# An antibody Fv against a VapC family toxin

The surface covered by the starting antibody is largely helical. One target helix presents acidic side chains among small and aliphatic ones, a hydrophobic patch lies beside it, and the C-terminal tail runs along one edge. The target is a VapC family toxin of a type II toxin-antitoxin system from Actinomycetota.

Target sequence: MRSGRGTRESGMILVDTSVLVHAVGAEHPLREPGRALIEAVGAGTVAATTTVEVLQEFAHVRAQRRTRADAARLTRAYAALFDPLLRVDAEDLDIGLRLFTEHARLGCLDAVLAAASMRRQHITGIASADSAFGAVAEVTWHDLGDPDLGSILGLSV

Starting Fv: VH: QVQLQQPGAELVRPGASVKLSCKASGYSFKYHGLNWFKQRPDQGLEWIGRIYPGDGKTHYNQKFKDKAILTVDRSSSTAYMQLSSLTSEDSAVYYCTRIGLDLETFIPKSYWGQGTSVTVSS VL: DVVMTQTPLSLPVSLGDQASISCRSSQTLLNSKGNNLLHWYLQKPGQSPKLLIYKASNRASGVPDRFSGSGSGTDFTLKISRVEAEDLGVYFCSQTKDTPLTFGGGTKLEIK

Computed backbone of the complex, before any changes:
Amino acid sequence: MRSGRGTRESGMILVDTSVLVHAVGAEHPLREPGRALIEAVGAGTVAATTTVEVLQEFAHVRAQRRTRADAARLTRAYAALFDPLLRVDAEDLDIGLRLFTEHARLGCLDAVLAAASMRRQHITGIASADSAFGAVAEVTWHDLGDPDLGSILGLSV
Amino acid sequence: QVQLQQPGAELVRPGASVKLSCKASGYSFKYHGLNWFKQRPDQGLEWIGRIYPGDGKTHYNQKFKDKAILTVDRSSSTAYMQLSSLTSEDSAVYYCTRIGLDLETFIPKSYWGQGTSVTVSS
Amino acid sequence: DVVMTQTPLSLPVSLGDQASISCRSSQTLLNSKGNNLLHWYLQKPGQSPKLLIYKASNRASGVPDRFSGSGSGTDFTLKISRVEAEDLGVYFCSQTKDTPLTFGGGTKLEIK
């Protein structure tokens, strides 16, 4: 079997907390791009995953905006959607802490996520609304606000 | 209330062309790819291709590459498929579709137009 | 192209019977994430197809639990535990692992 267009995808992308929050959040210009990406993951046309740590951050943010029960329900739904999750380890943390100290706009969780992306050949980028990822040369950042997010969505199978 | 509206029928002559429309409503048109399918009673369903309205990029089934042209008009939220050099083999029902997701459960949904019945009559 | 072979082509049943439909693919539908990209649709008379089962075994929104899907790799089965009148129509399996997207030839479920 040679790879077709959808099967020629070399790997998968990571999604960060901003994608998850916008997709289920209040009206916002990034809600529809976020929803479109999550729908494509659910349909199997975009290969993507995330981490327990991103899901924990999502649950925290969502619970502050809604209820704990709502946050837990959506977090379980996301965990099932992205199964299997990417396991973050101590080496990811160590490299992430270096990125964290080097990039003032990059939060620590995002820095560790960037490190996790960098350390794995099958992870080809990070989808996020946060432009801080663009400062990390080794990370391919897929800007959720990019009108041409279609390079991911338009070619997915 | 996602809807994909297609005209019900088209009667066309052999050798002519037809442009089938698919008007979308109830969602942000530019962010969701649309697929087109052909269904004949004896042949089942065949995928023709997909278009992403955001940038107009297309991906065609090789079988249909010289038969179908997919386009969009973002201002009217309408997708089009032009079929050329029509023969009796092109008589079929044609559907436009998109995949969605129930945001309460994250279970996929499929949205299909009603289908356009194209009859190529000699 | 991935060839999808459905059996049987026609399945006459009595109400309340169990029905079983087979779908076989010419290539594995299991992707690198461990998902089988095999889906089942029902097309009722005069209607467009509707998604029943996605990724081999998961029911779509609003689909009764009498519908179940199973299988992996190249062999898949749709079962209806107790057929009801609203289940009449043509069932299709489809795959989304490779382009072109392809469908089985269909199985017509009809009441005796």

Binder residues are marked HC (heavy chain) or LC (light chain), and all others belong to the target. Numbering runs sequentially along each chain and follows no antibody scheme. Every structure and outcome here is computed, and none has been checked by experiment. Each step applies one or more swaps to the incumbent, the best design so far, and is judged against it.

## The heavy-chain loops

Step 1 changes HC Tyr52 to Asp and HC Glu104 to Lys. The tyrosine, in CDR-H2, rests against Gly150 and Leu153 near the target's C-terminus, while the glutamate, in CDR-H3, hydrogen bonds through its backbone to Arg73. The result is a large predicted loss, with no reliable placement of the antibody. Aspartate may be a poor substitute for a ring against nonpolar surface, and lysine may be repelled by Arg73, but their effects cannot be separated.

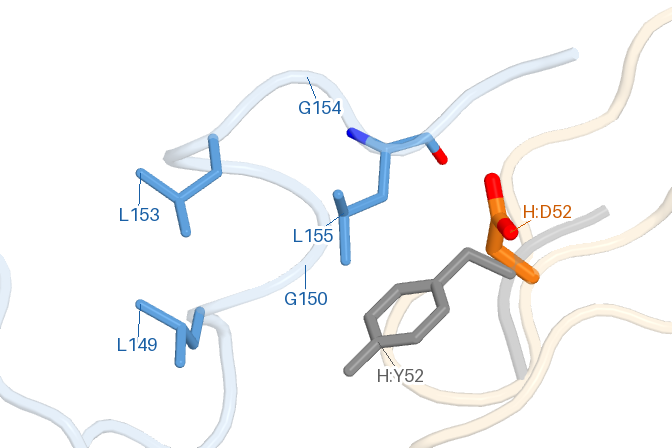
HC Tyr52 to Asp beside target Gly150, Leu153 and Gly154, with the old side chain gray, the new one orange and the target's residues blue. Only one of the repeated predictions is pictured each time, with dashes for its possible hydrogen bonds; only those that persist from model to model count as bonds in the text.

In step 2 the only swap is HC Tyr31 to Ile, at a CDR-H1 position that covers target Glu32 and Pro33. Predicted affinity decreases sharply, and the binding mode becomes uncertain. Aromatic rings stack well on proline, and a shorter, branched side chain probably cannot supply the same flat face.

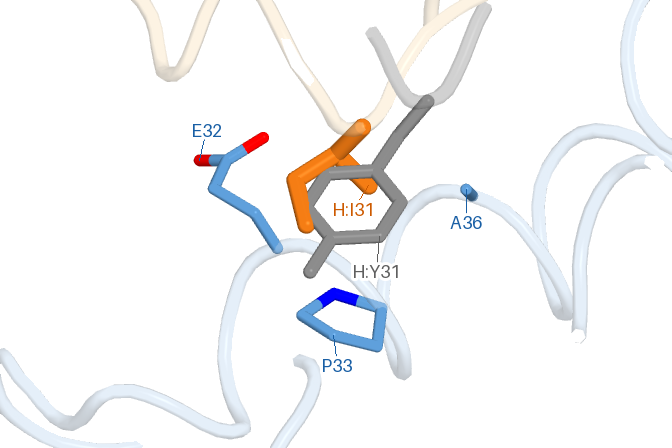
HC Tyr31 to Ile, shown with target Glu32, Pro33 and Ala36.

Step 3 combines HC Ser28 to Lys, HC Leu101 to Arg and LC Lys55 to Tyr. The serine touches target Glu32, the leucine lies against Ile38 and Glu39, and the lysine grazes Gly42. Together the swaps are predicted to destabilize the complex severely, leaving no dependable structure to inspect. Positive charge might seem suited to an acidic helix, but arginine at HC 101 would also put a charge against Ile38. That is one possible cause among the three swaps.

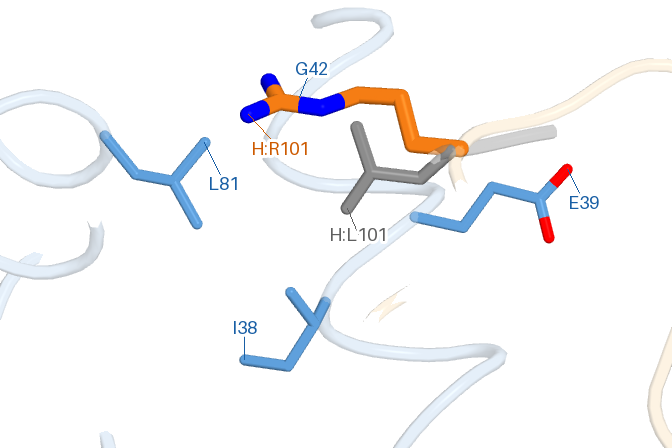
HC Leu101 to Arg near target Ile38, Glu39, Gly42 and Leu81.

Step 4 turns HC Phe106 to Ile. This CDR-H3 ring sits in the hydrophobic patch formed by target Val24, Ala77 and Tyr78. The swap is predicted to diminish binding greatly, and the antibody no longer docks convincingly. Since isoleucine is also nonpolar, the patch seems to require the reach or shape of the ring as well.

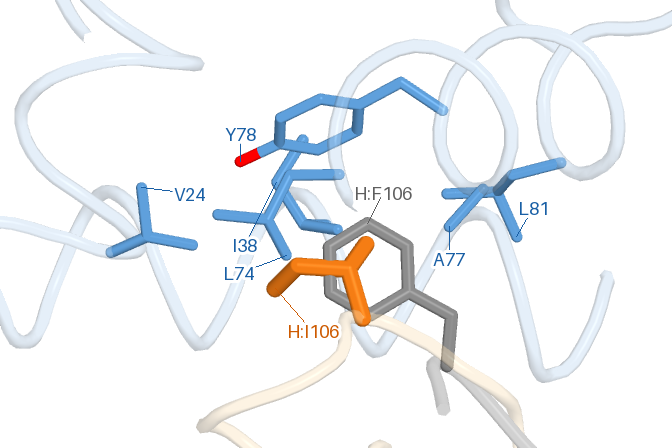
HC Phe106 to Ile among target Val24, Ile38, Leu74, Ala77, Tyr78 and Leu81.

## CDR-H2 and CDR-H3

Step 5 changes HC Ser28 to Asn, HC Asp55 to Pro and HC Thr58 to Ala. The serine contacts target Glu32, the aspartate skims Asp148, Gly150 and Ser151, and the threonine has no lasting contact. Predicted affinity decreases. The antibody settles in a shifted position, with HC Asn28 still against Glu32, HC Pro55 brushing Pro147, Asp148 and Ser151, and HC Ala58 free of the target. HC His32 even gains a hydrogen bond to Glu32. These contacts do not explain the loss, although proline could be distorting CDR-H2.

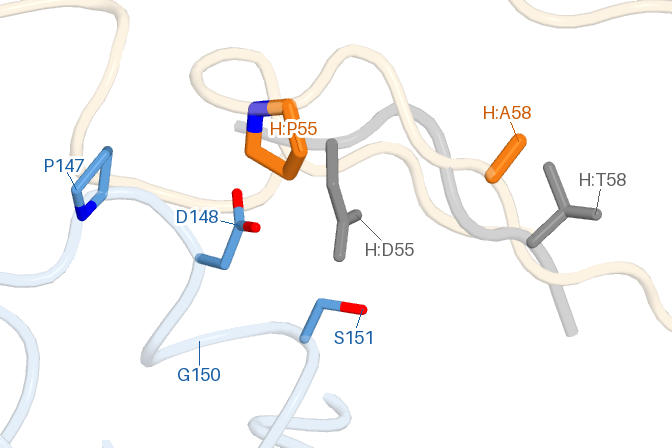
HC Asp55 to Pro and HC Thr58 to Ala, with target Pro147, Asp148, Gly150 and Ser151.

Step 6 swaps HC Tyr52 to Asn alone, replacing the ring that lies on target Gly150 and Leu153. A large predicted loss follows, and no credible arrangement of the complex emerges. Glycine leaves the target backbone exposed to a broad side chain, and a small amide probably covers too little of it.

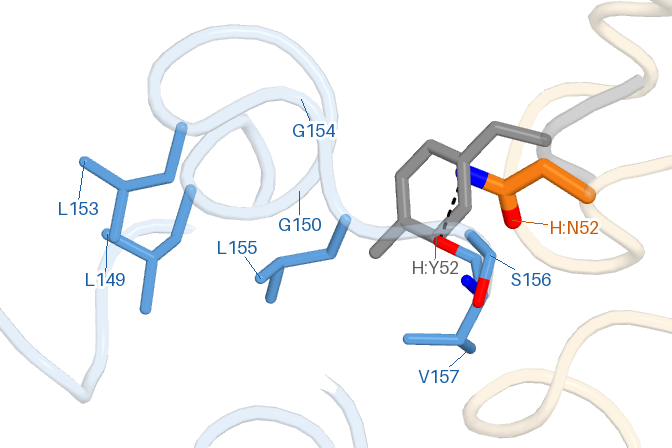
HC Tyr52 to Asn beside the target segment from Leu149 to Val157.

With HC Phe106 to Ser, step 7 puts a small polar residue where the ring meets target Val24, Ala77 and Tyr78. This is predicted to destabilize the complex strongly, and the docking is again unresolved. As with isoleucine, the likely problem is an underfilled patch.

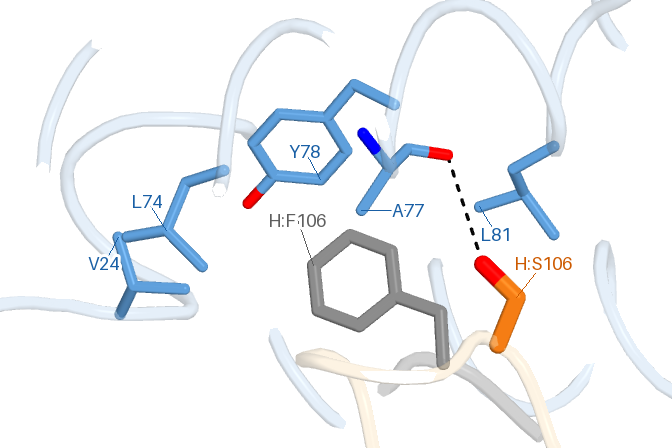
HC Phe106 to Ser, facing target Val24, Leu74, Ala77, Tyr78 and Leu81.

Step 8 joins HC Tyr52 to Met with LC Gln27 to Val and LC Asp98 to Gln. Of the old residues, only the tyrosine consistently touches the target, at Gly150 and Leu153. Predicted affinity decreases steeply, with no trustworthy binding mode. A flexible methionine may be unable to stand in for a flat ring, though the LC swaps could also contribute.

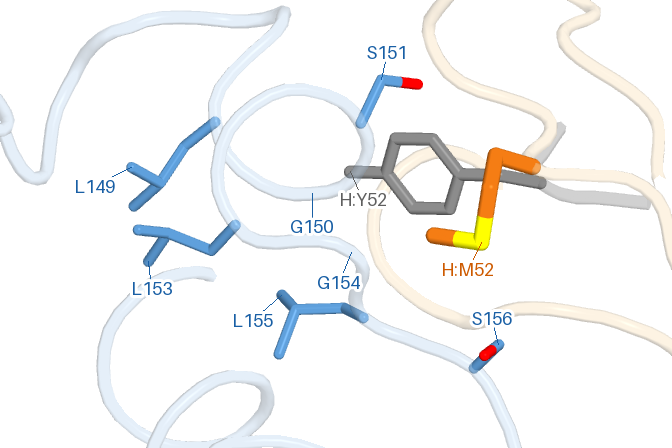
HC Tyr52 to Met near target Gly150, Ser151, Leu153 and Gly154.

In step 9, HC Leu101 to Gly removes the side chain that leans on target Ile38 and Glu39. The swap is predicted to diminish binding substantially, and the antibody's position cannot be established. Glycine gives up nonpolar contact and may loosen CDR-H3. The lost contact would also fit the result with arginine in step 3.

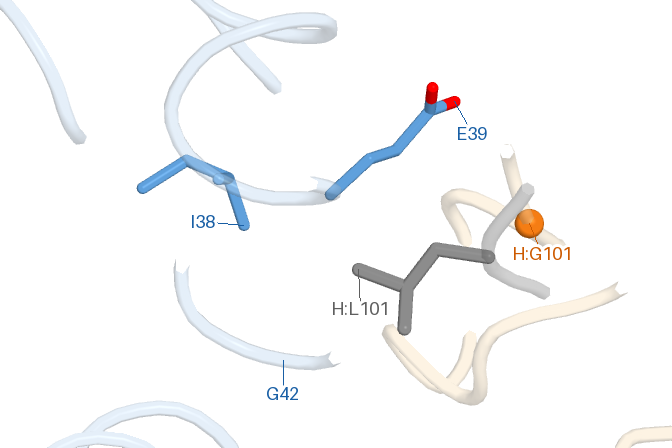
HC Leu101 to Gly, shown with target Ile38, Glu39 and Gly42.

Step 10 moves one residue back, changing HC Gly100 to His where the loop only grazes target Glu39. The predicted loss is large, and no reliable complex results. There may be no room for a side chain here, or the loop may need a backbone conformation that glycine adopts most easily.

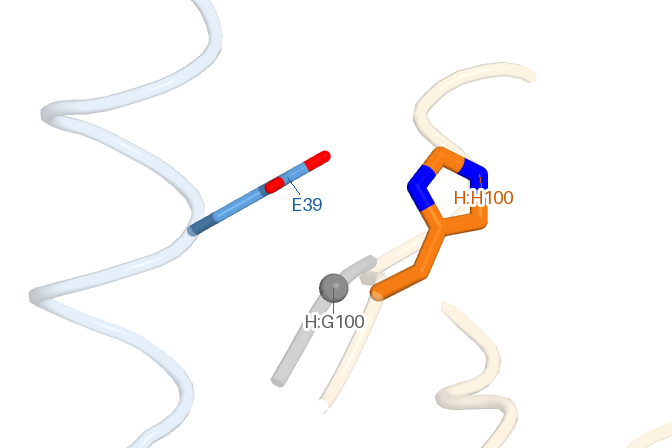
HC Gly100 to His next to target Glu39.

## CDR-L3 and the neighbouring heavy-chain loops

Step 11 changes LC Lys97 to Arg and LC Thr99 to Asp, both in CDR-L3. The lysine makes no persistent contact, and the threonine touches the target's last residue, Val157. The pair is predicted to boost binding, and this design becomes the incumbent.

The antibody shifts and engages the target's N-terminal segment. LC Asp99 lies against Gly4, Arg5 and Arg8, forms a salt bridge with Arg8, and shares a main-chain hydrogen bond with Gly6. LC Arg97 makes its own main-chain bond with Arg8. Elsewhere, HC Asp55 meets Asp148 and HC Lys57 meets Ser151, while HC Arg50 comes close to the like charge of Arg8. An acid suits this arginine-rich segment and plausibly drives the gain, but neither swap is tested alone.

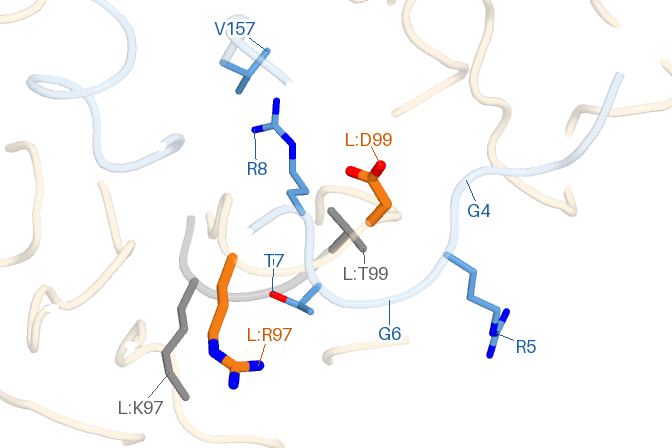
LC Thr99 to Asp and LC Lys97 to Arg, with target Gly4 through Arg8 and Val157.

Step 12 swaps HC Tyr52 to Ser in the new incumbent, where the ring covers target Gly150, Ser151 and Gly154. Predicted affinity decreases, so the tyrosine stays. The serine only brushes Leu155. HC Asp55 trades Asp148 for Ser151 and HC Arg50 reaches Ser156, but HC Lys57 leaves Ser151 and HC Phe106 leaves Leu74. Every replacement tried at HC 52 is consistent with a need for a broad ring. The complex keeps a defined structure this time, perhaps because CDR-L3 now provides another anchor.

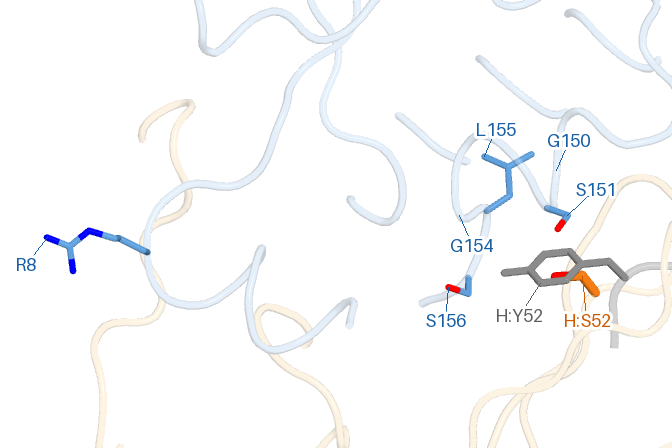
HC Tyr52 to Ser near target Gly150, Ser151, Gly154 and Leu155.

Step 13 combines HC Ser28 to Ala, HC Gly33 to Ser and HC Ile99 to Trp. The old residues respectively contact target Glu32, skim Ser156, and lie against Ala43 and Val157. The outcome is a predicted gain, and all three swaps carry forward.

HC Ala28 keeps the Glu32 contact, HC Ser33 hydrogen bonds to the backbone of Leu155, and HC Trp99 rests on Ala43 without Val157. LC Leu101 now reaches Arg8, while HC Tyr52 loses Ser151 and Gly154, and HC Asp55 loses Asp148. The new hydrogen bond or the larger nonpolar face of tryptophan could account for the gain, and the credit cannot be divided.

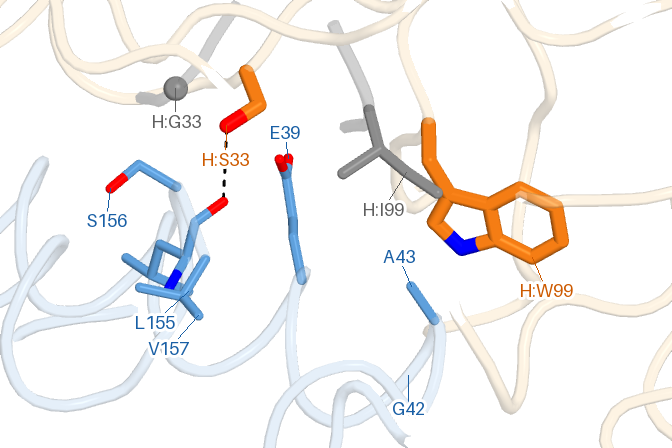
HC Ile99 to Trp and HC Gly33 to Ser, with target Ala43, Leu155, Ser156 and Val157.

Step 14 changes HC Trp99 to Val, HC Phe106 to Ala and LC Arg97 to Ser. The tryptophan touches target Ala43, and the arginine shares a backbone bond with Arg8. The phenylalanine is by now surrounded by Val24, Ile38, Leu74, Ala77, Tyr78 and Leu81. The set is predicted to destabilize the complex severely, and no binding mode is well supported. Given steps 4 and 7, removing the HC 106 ring may be sufficient, so little can be concluded about the other swaps.

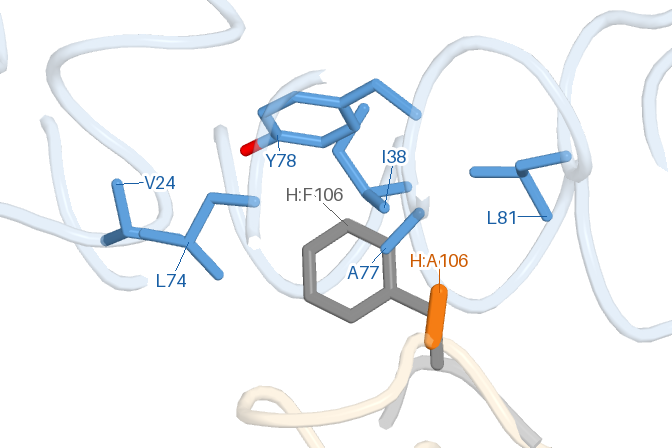
HC Phe106 to Ala among target Val24, Ile38, Leu74, Ala77, Tyr78 and Leu81.

## The rim around target Gly42 to Gly44

Step 15 swaps LC Asn35 to Gln, lengthening a CDR-L1 side chain that has no regular contact with the target. Predicted affinity increases, and the glutamine is kept. It just reaches target Gly44. HC Arg50 gains contact with Ser156, whereas HC Phe106 loses Ile38 and LC Asp99 loses Arg5. Such modest, mixed changes do not clearly explain the gain.

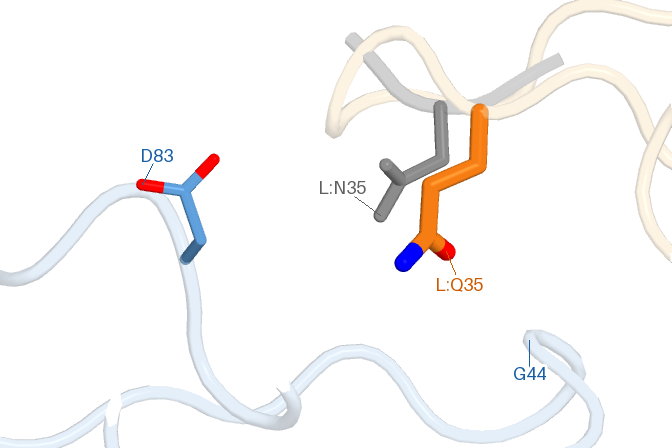
LC Asn35 to Gln, shown with target Gly44 and Asp83.

Step 16 changes HC Pro108 to Leu at a CDR-H3 position that lightly touches target Gly42. The swap is predicted to stabilize the complex and is retained. The leucine lies across Gly42 and Ala43, HC Phe106 recovers Ile38, LC Lys33 reaches Ala47 and LC Lys55 reaches Ala43. Packing is lost between HC Arg50 and Ser156 and between LC Asp98 and Thr7. The small residues at this helix end probably leave space that leucine fills better than proline.

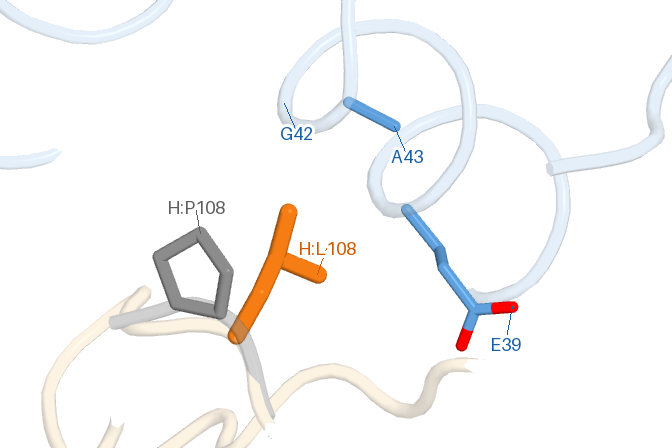
HC Pro108 to Leu beside target Glu39, Gly42 and Ala43.

## The interface as a whole

The design from step 16 is the overall best, with a confidently modelled interface and a large predicted gain over the start. It carries HC Ala28, Ser33, Trp99 and Leu108, together with LC Gln35, Arg97 and Asp99.

Final Fv: VH: QVQLQQPGAELVRPGASVKLSCKASGYAFKYHSLNWFKQRPDQGLEWIGRIYPGDGKTHYNQKFKDKAILTVDRSSSTAYMQLSSLTSEDSAVYYCTRWGLDLETFILKSYWGQGTSVTVSS VL: DVVMTQTPLSLPVSLGDQASISCRSSQTLLNSKGQNLLHWYLQKPGQSPKLLIYKASNRASGVPDRFSGSGSGTDFTLKISRVEAEDLGVYFCSQTRDDPLTFGGGTKLEIK

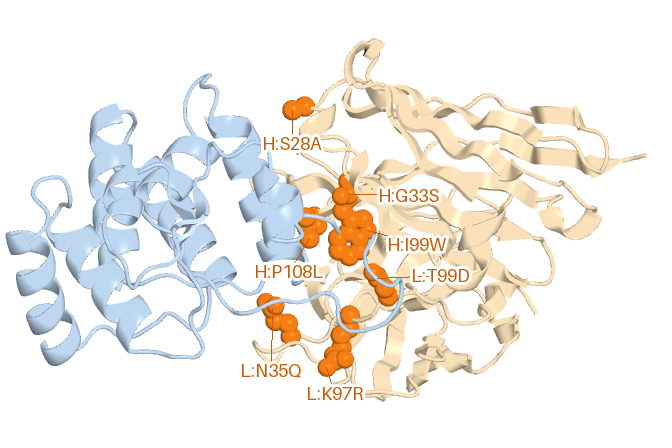
The final complex, with the target pale blue, the binder pale orange and the side chains that differ from the start as orange spheres.

The predictions favor aromatic rings at HC Phe106 in the hydrophobic patch, HC Tyr31 over target Pro33, and HC Tyr52 against Gly150. They also favor leucine at HC 101 beside Ile38 and glycine at HC 100. Target Glu39 keeps a salt bridge with HC Arg98 and a hydrogen bond with HC His32, though neither binder residue is varied.

At the edges, the predictions favor nonpolar bulk over target Gly42 and Ala43, supplied by HC Leu108 and possibly HC Trp99, and glutamine at LC 35. An acid at LC 99 facing Arg8, accompanied by LC Arg97, and a serine at HC 33 beside the C-terminal tail are supported only as parts of combined swaps. The changes to avoid, by these predictions, are replacing the three rings with smaller or nonaromatic side chains, stripping the side chain from HC 101, and crowding HC 100.